Target, a DUF4843 domain-containing protein from Cryomorphaceae: MRKLLYIFFASLVLVSCNDDESDEPTLNLGYDYFPIEIGTFVEYRADSIWHDQPSPNIEGIHDTTSYYIREVIESEILDAQDEPSLRIVRFKRNTMSEDWNLVDVWFAKRTAQNAEKVEENVRYIKLAFPVRESAMWNLNALNAKEEWPTLYDSLFVEREMEDFIFPRTIRVLQRDNKNLIEDELAFEIYAEGVGLIKRYERDLTTQLNYINEPTAENIRLGHEFKWEIIDYGVE

Starting design, a 70-residue minibinder: QKTRKEKEERFREVIIELIENFLENRDDDTSPERIIRFAEFLIELIEDFLENQEKDLERRRRLRRRRRRR

Predicted starting complex, target first:
């Protein structure tokens, strides 16, 4: 009798533990960092800087271009594998007073395992699910570019950008390679319920000048690029 | 994004440009100390480049181990 009660009690404990505090909490899966609702939009201010300085002793070109981007999840389509995909229309304008001009169509797909985005015909894995500190993936696993380890280097941080406060954000480090002649950095910041709020890239070659002492810090060639959110919503 | 081959090619170009610039800006009595310091700087660049290539390879090895999860 006492042995049967103990076995029955142990069974109840196991069932109870599995029901409410199960091993599968959904709070940290991270799907809401990549919204898929049709009509979702985000607008950005973009800044692009091109560097071309052939010699440290000659004044070079450091051209800055600024513009605005609007991305809208326009519709759901089937991809080449007959799986749901999102059609993203991209608009550009050079000033806030101009009309939006359609400039691109990109695509996106969210699966249980990842968030993918096709940008200029290149499929990147932007997020890996679940979102957690230990996650590491190849940004380029679905394209022909070199293997590039990608990870989360800042999780669940409040950020203020423009006039918005985003209570929960994540930073995706896509490239970080710096030595005496190269400076490569690429990251994206996503906000829960919003999507991408910041993108930064630089791919620079440092020019060293050695006349009397080495001078590091001269930019020889490269590109710097930043998108920062200015508005978002649902149409 | 630059490939490993593109990075190696850029590195060679940087080394060549540094050597050419040093030779063009040499005075008729460039001190032996200046030559030695330039050579030491080139060695430092080469060592830095090789170390960075090894770090990149190690990151890729870590990625492959994580994909095979124990």
């Amino acid at each position: 009798m006492r042995k049967l009660l103990y076995i029955f009690f142990a069974s109840l404990v196991l069932v109870s533990c599995n029901d409410d505090e199960s091993d599968e909490p959904t709070l940290n899966l991270g799907y809401d960092y990549f919204p898929i609702e049709i009509g979702t939009f985000v607008e950005y201010r973009a800044d692009s800087i091109w560097h071309d300085q052939p010699s440290p002793n000659i004044e070079g070109i450091h051209d800055t271009t600024s513009y605005y981007i609007r991305e809208v999840i326009e519709s759901e389509i089937l991809d080449a594998q007959d799986e749901p995909s999102l059609r993203i229309v991209r608009f550009k304008r050079n000033t806030m007073s101009e009309d939006w001009n359609l400039v691109d169509v990109w695509f996106a797909k969210r699966t249980a395992q990842n968030a993918e985005k096709v940008e200029e015909n290149v499929r990147y894995i932007k997020l890996a699910f679940p979102v957690r500190e230990s996650a590491m993936w190849n940004l380029n696993a679905l394209n022909a570019k070199e293997e590039w380890p990608t990870l989360y280097d800042s999780l669940f941080v409040e950020r203020e950008m423009e006039d918005f406060i985003f209570p929960r954000t994540i930073r995706v480090l896509q490239r970080d390679n710096k030595n005496l002649i190269e400076d490569e950095l690429a990251f994206e910041i996503y906000a829960e319920g919003v999507g991408l709020i910041k993108r930064y890239e630089r791919d620079l070659t440092t020019q060293l000048n050695y006349i009397n002492e080495p001078t590091a810090e001269n930019i020889r060639l490269g590109h710097e690029f930043k998108w920062e959110i200015i508005d978002y919503g649902v149409e | 994004q630059k490939t490993r081959k593109e990075k190696e090619e850029r590195f060679r170009e940087v080394i060549i440009e540094l050597i050419e610039n040093f030779l063009e800006n040499r005075d008729d009595d460039t001190s032996p100390e200046r030559i030695i310091r330039f050579a030491e700087f080139l060695i430092e660049l080469i060592e830095d480049f090789l170390e960075n290539q090894e770090k990149d390879l190690e990151r890729r090895r870590r990625l492959r181990r994580r994909r095979r999860r124990r």

The binder's two helices lie across strands and loops of the target. The site includes a largely hydrophobic region (Leu180, Ile181, Leu208, Tyr210), polar and acidic residues such as Asn177, Asn179, Glu182 and Glu184, and a loop surface bearing Met136, Glu146, Glu147 and Pro149. All structures and binding effects here are computed, not measured, and may be mistaken. Each round starts from the best design so far, called the working design.

What does Glu6Lys do in the binder's first helix?

It is computed to be unfavorable and is dropped. Glu6 has no stable contact with the target, and the lysine variant cannot be placed reliably, so contacts offer no explanation.

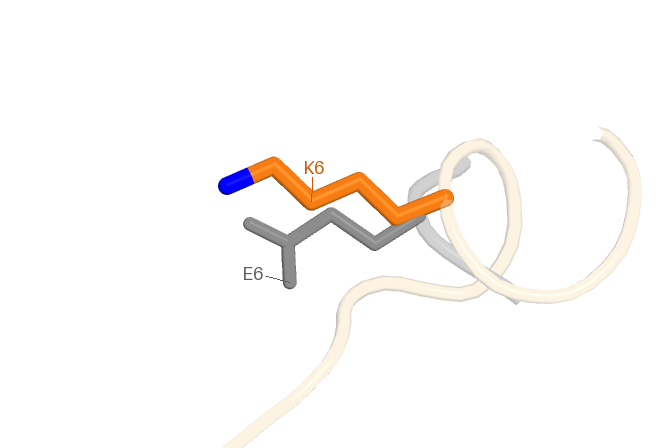
Glu6Lys, with the old side chain gray and the new one orange; target residues, otherwise blue, are too distant to appear. The close-ups each come from a single predicted structure, whose polar contacts are dashed; some don't hold up in repeat predictions, and the text doesn't count them.

How does Asn21Asp fare in the same helix?

It is computed to be neutral, so Asn21 stays. Asparagine grazes target Asn209 and Tyr210, while aspartate rests more fully against Tyr210. Binder Arg34 loses its hydrogen bond to the backbone of target Ile211, possibly offsetting that gain.

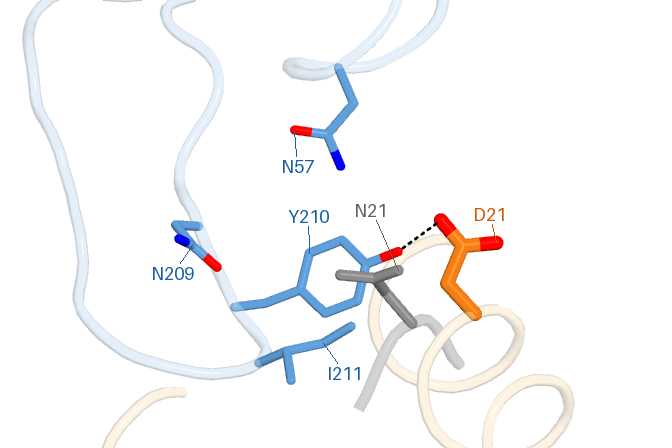
Asn21Asp with target Asn209, Tyr210 and Ile211.

What follows from Asp56Gln + Arg67Glu in the second helix?

The pair is computed to be favorable and enters the working design. Neither original residue has a steady partner. Gln56 now brushes target Asn177, and Glu67 sits near target Glu147, which should repel it. These contacts do not readily explain the gain.

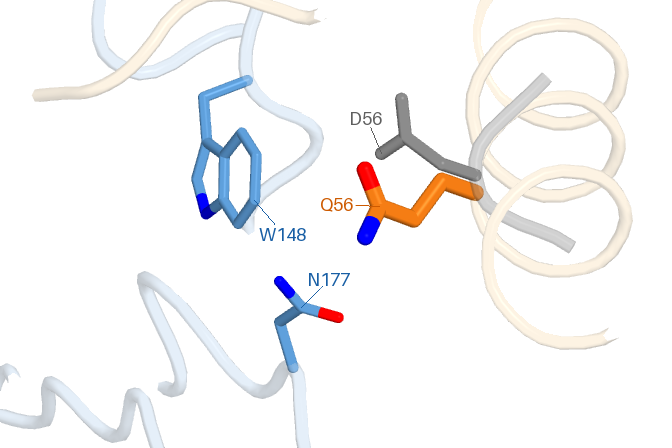
Asp56Gln with target Trp148 and Asn177.

What about Glu24Asp + Phe41Tyr, one in each helix?

This round is computed to be neutral, and neither is kept. Position 24 has no lasting target contact either way. The ring at 41 trades target Leu208 and Ile211 for Tyr210 and Pro214, perhaps an even exchange.

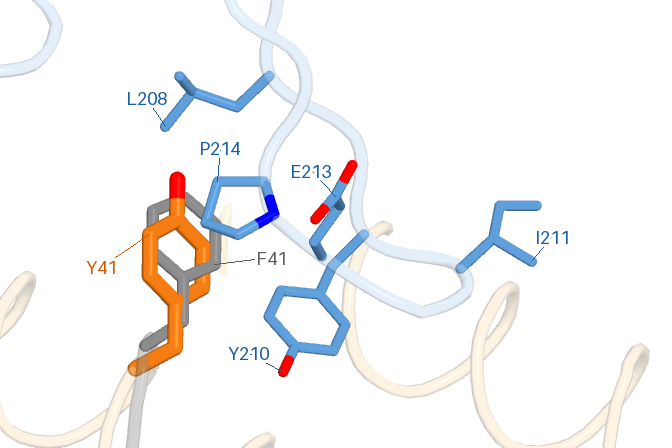
Phe41Tyr with target Leu208, Tyr210, Ile211 and Pro214.

How does Phe41Tyr + Leu45Val + Arg70Gln compare with the working design?

It is computed to be favorable, and all three carry forward. Tyr41 again meets target Tyr210 and Pro214. The smaller Val45 keeps target Leu208 but releases Leu180, and the previously free terminal position 70 skims target Met136. Binder Leu18 and Asn21 also engage target Asn209. Since Tyr41 brought no gain alongside Asp24, its new companions may matter, though none is isolated.

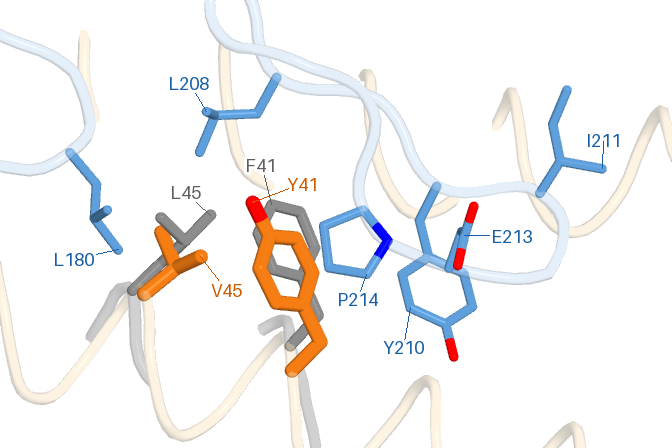
Phe41Tyr + Leu45Val with target Leu180, Leu208, Tyr210 and Pro214.

What happens with Asn52Ser + Arg59Leu in the second helix?

Together they are computed to be favorable and join the working design. Where Asn52 only rested against target Asn179, serine also hydrogen-bonds to it and to Asn177. Leu59 exchanges arginine's hydrogen bond to the backbone of target Asp176 for contact with Pro149. A small hydroxyl suits the two amides and leucine suits proline's nonpolar ring, so either could contribute.

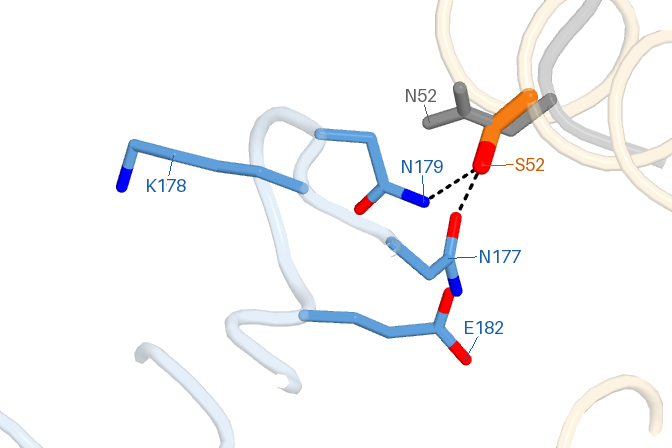
Asn52Ser with target Asn177 and Asn179.

What is the effect of Leu18Ala + Phe38Leu + Leu63Lys, spanning both helices?

The set is computed to be strongly unfavorable and is discarded. Ala18 keeps target Leu208 but loses Asn209, while Leu38 still meets target Tyr210. Lys63 retains leucine's target neighbors, Met136, Trp137, Asn138, Glu147 and Pro149, and adds a salt bridge to Glu147. Smaller hydrophobic side chains, or the cost of partly burying a charge, may outweigh that bridge.

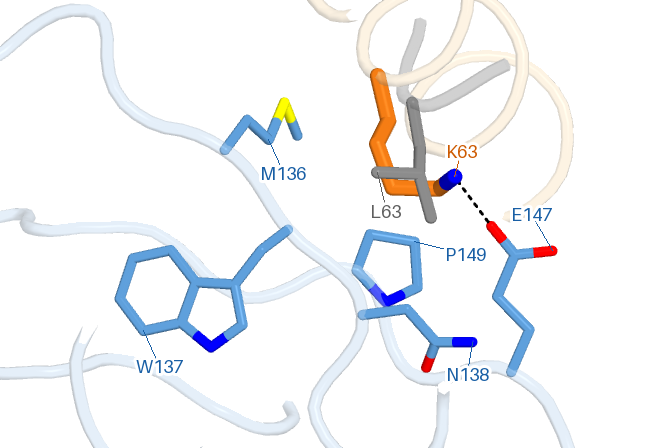
Leu63Lys with target Met136, Trp137, Asn138, Glu147 and Pro149.

Does Asp48Gln + Arg60His, in the second helix, change the prediction?

The result is computed to be neutral, leaving the working design as it is. Gln48 preserves aspartate's contacts with target Asn179 and Leu180, including the hydrogen bond to the latter's backbone. His60 loses arginine's salt bridge to target Glu146 but still engages Glu147 and Pro149, which may suffice.

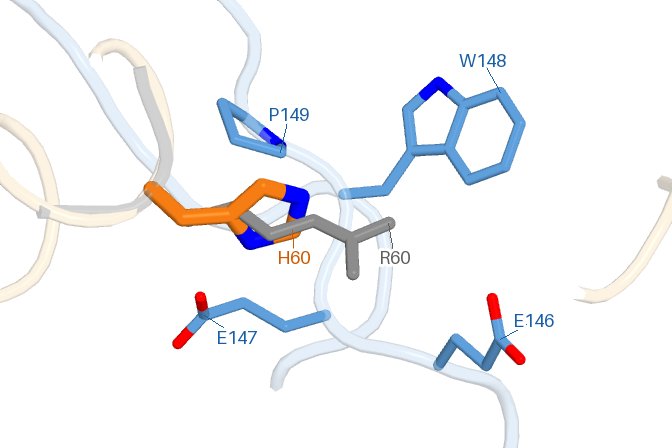
Arg60His with target Glu146, Glu147 and Pro149.

And Glu44Lys + Arg66Lys, along the same helix?

These too are computed to be neutral and are left out. Position 44 only grazes target Leu180 with either charge. Lys66, like arginine, hydrogen-bonds to the backbone of target Ser134 and lies against Met136, so the main contacts survive.

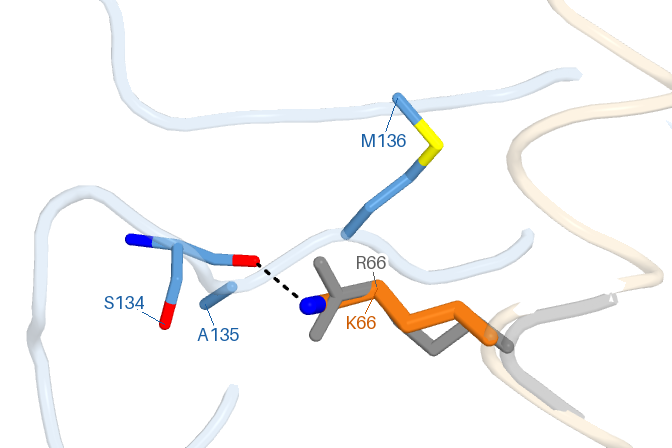
Arg66Lys with target Ser134, Ala135 and Met136.

What comes of Phe22Tyr + Arg37Tyr, a tyrosine on each helix?

The combination is computed to be unfavorable and is set aside. Tyr22 keeps phenylalanine's contact with target Tyr210, and Tyr37 meets that ring more fully than arginine did. However, binder Leu18 loses target Asn209, and binder Arg34 loses its bond to target Ile211. The tyrosines may disturb the fit along this loop.

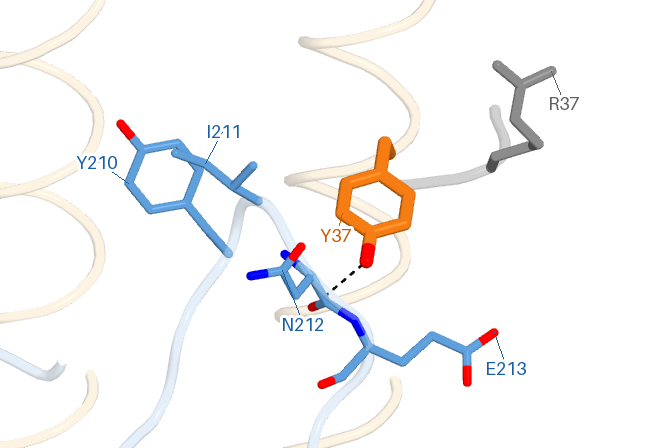
Arg37Tyr with target Tyr210, Ile211, Asn212 and Glu213.

How does the design respond to Phe22Leu + Arg34His + Gln56Asn?

This trio is computed to be unfavorable and is not retained. Leu22 loses target Tyr210, and His34 lacks arginine's hydrogen bonds to target Ile211 and Asn212. Asn56 loses the bond to the backbone of target Asp176 and scarcely reaches Asn177. Each replacement is shorter, suggesting a problem of reach.

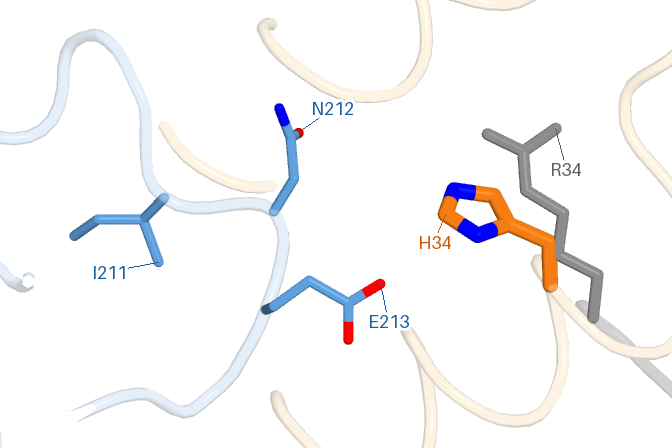
Arg34His with target Ile211, Asn212 and Glu213.

Where does Lys2Asp + Gln56Arg + Leu63Trp lead?

It is computed to be strongly unfavorable, so the working design stands. In the binder's opening loop, Asp2 turns a salt bridge with target Asp203 into a pairing of like charges. Arg56 leaves target Asp176 and Asn177 for a bridge to Glu146, but lies near positive Arg175. Bulky Trp63 loses target Pro149. Repulsion and poorer fit could both contribute.

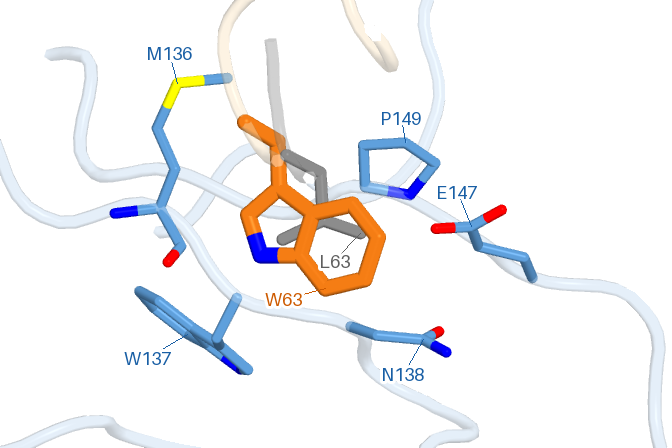
Leu63Trp with target Met136, Trp137, Glu147 and Pro149.

What does Arg62Tyr do by itself in the second helix?

The substitution is computed to be neutral and is not adopted. Both side chains lie against target Met136, suggesting that this contact does not need a positive charge.

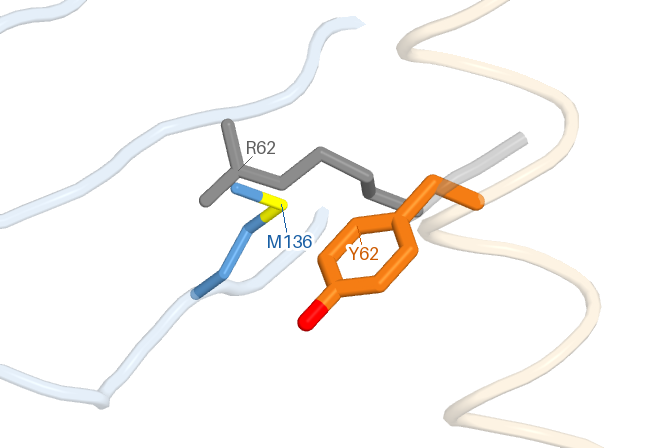
Arg62Tyr with target Met136.

How does Phe38Met + Leu63Ala turn out?

The pair is computed to be unfavorable, and both originals stay. Met38 loses phenylalanine's contact with target Tyr210. Ala63 keeps target Met136, Trp137 and Pro149 but no longer reaches Asn138 or Glu147. Reduced packing at either position is a plausible cause.

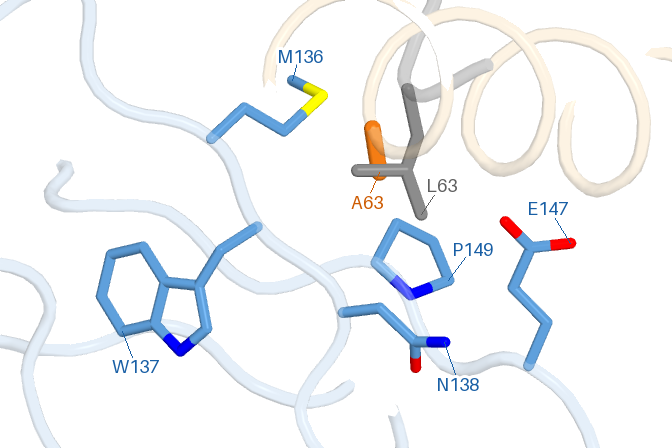
Leu63Ala with target Met136, Trp137, Asn138, Glu147 and Pro149.

What if Phe22Leu is made alone?

It is computed to be unfavorable, so Phe22 remains. Leucine only skims target Tyr210, while binder Leu18 and Arg34 lose target Asn209 and Asn212, respectively. The phenyl ring probably helps seat the binder along this whole loop.

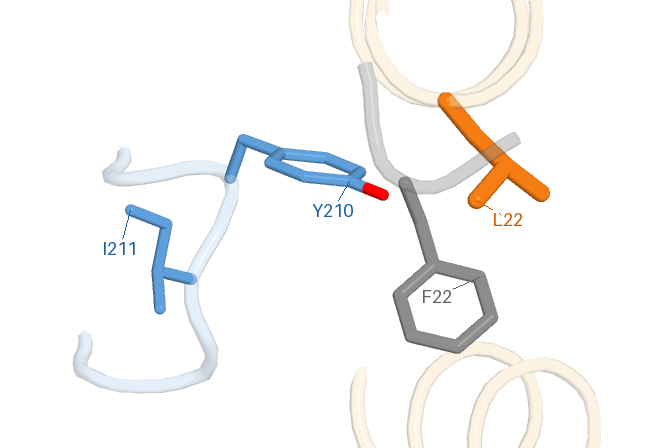
Phe22Leu with target Tyr210 and Ile211.

What results from Lys7Ser in the first helix?

This substitution is computed to be favorable and enters the working design. Lysine rested against target Glu182 and formed a salt bridge with Glu184, whereas serine hydrogen-bonds to Glu182. Binder Lys2 gains a bridge to target Glu182, and binder Gln1 and Gln56 gain hydrogen bonds to target Asn140 and Arg175, respectively. The smaller residue may let these groups settle closer.

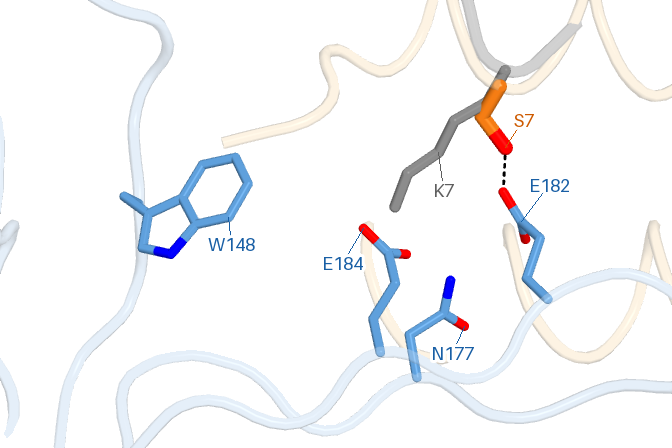
Lys7Ser with target Trp148, Asn177, Glu182 and Glu184.

How does Arg4Pro + Glu13Phe fare in that helix?

The round is computed to be unfavorable, and neither is kept. Proline, which has no backbone NH to donate, loses Arg4's backbone hydrogen bond to target Glu146. Phe13 makes only glancing contact with target Gln207, where glutamate had no steady partner. Binder Gln1 changes partners and Lys2 loses its bridge to target Glu182, suggesting a displaced N-terminus.

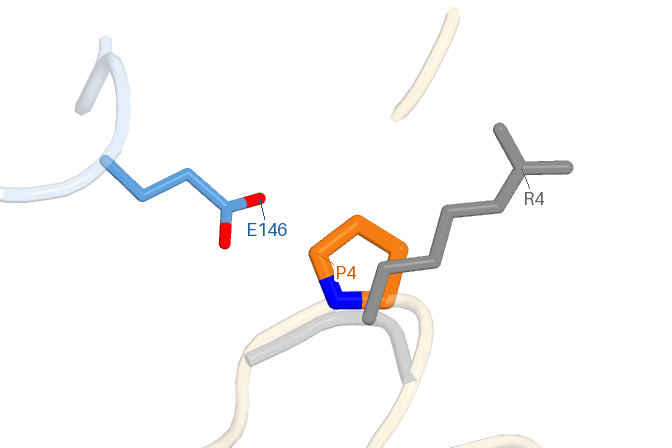
Arg4Pro with target Glu146.

The best design overall carries Lys7Ser + Phe41Tyr + Leu45Val + Asn52Ser + Asp56Gln + Arg59Leu + Arg67Glu + Arg70Gln. It is computed to be far more favorable than the start, with a confidently predicted interface.

Its sequence: QKTRKESEERFREVIIELIENFLENRDDDTSPERIIRFAEYLIEVIEDFLESQEKQLELRRRLRRRERRQ

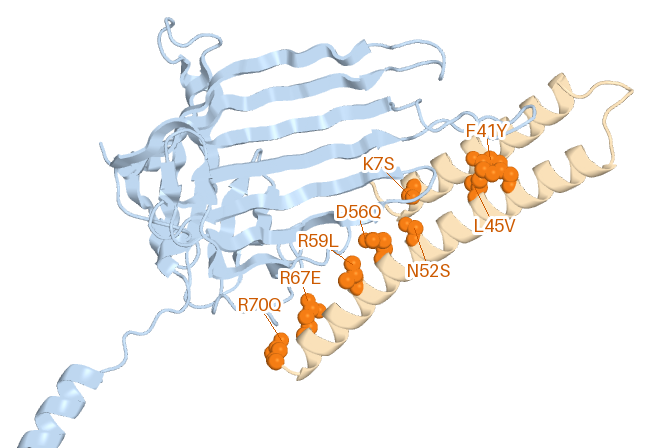
The whole final complex, with the target pale blue, the binder pale orange and side chains that differ from the start as orange spheres.

What does this target want from a binder?

The predictions favor hydrophobic cover for target Ile181 and Leu208, supplied by binder Phe11, Val14, Leu18 and Val45, and aromatic rings at 22, 38 and 41 around target Tyr210. Phe22 has the clearest individual support. Nearby, binder Arg34 provides a long hydrogen-bond donor. At the target's Met136 and Pro149 surface, the favored design places leucines at 59 and 63, although neither position is tested alone.

In the polar region, the predictions favor uncharged hydrogen-bonding residues: serine at 7 and, on evidence from combined substitutions, serine at 52 and glutamine at 56. They also favor keeping Lys2 near the target's acids and a backbone donor at 4. Binder positions 44, 48, 60, 62 and 66 tolerate the replacements tried.

The changes to avoid are leucine at 22 and, less certainly because they occur in combinations, shorter side chains at 18 or 34, loss of the ring at 38, paired tyrosines at 22 and 37, an acid at 2, proline at 4, and lysine, tryptophan or alanine at 63.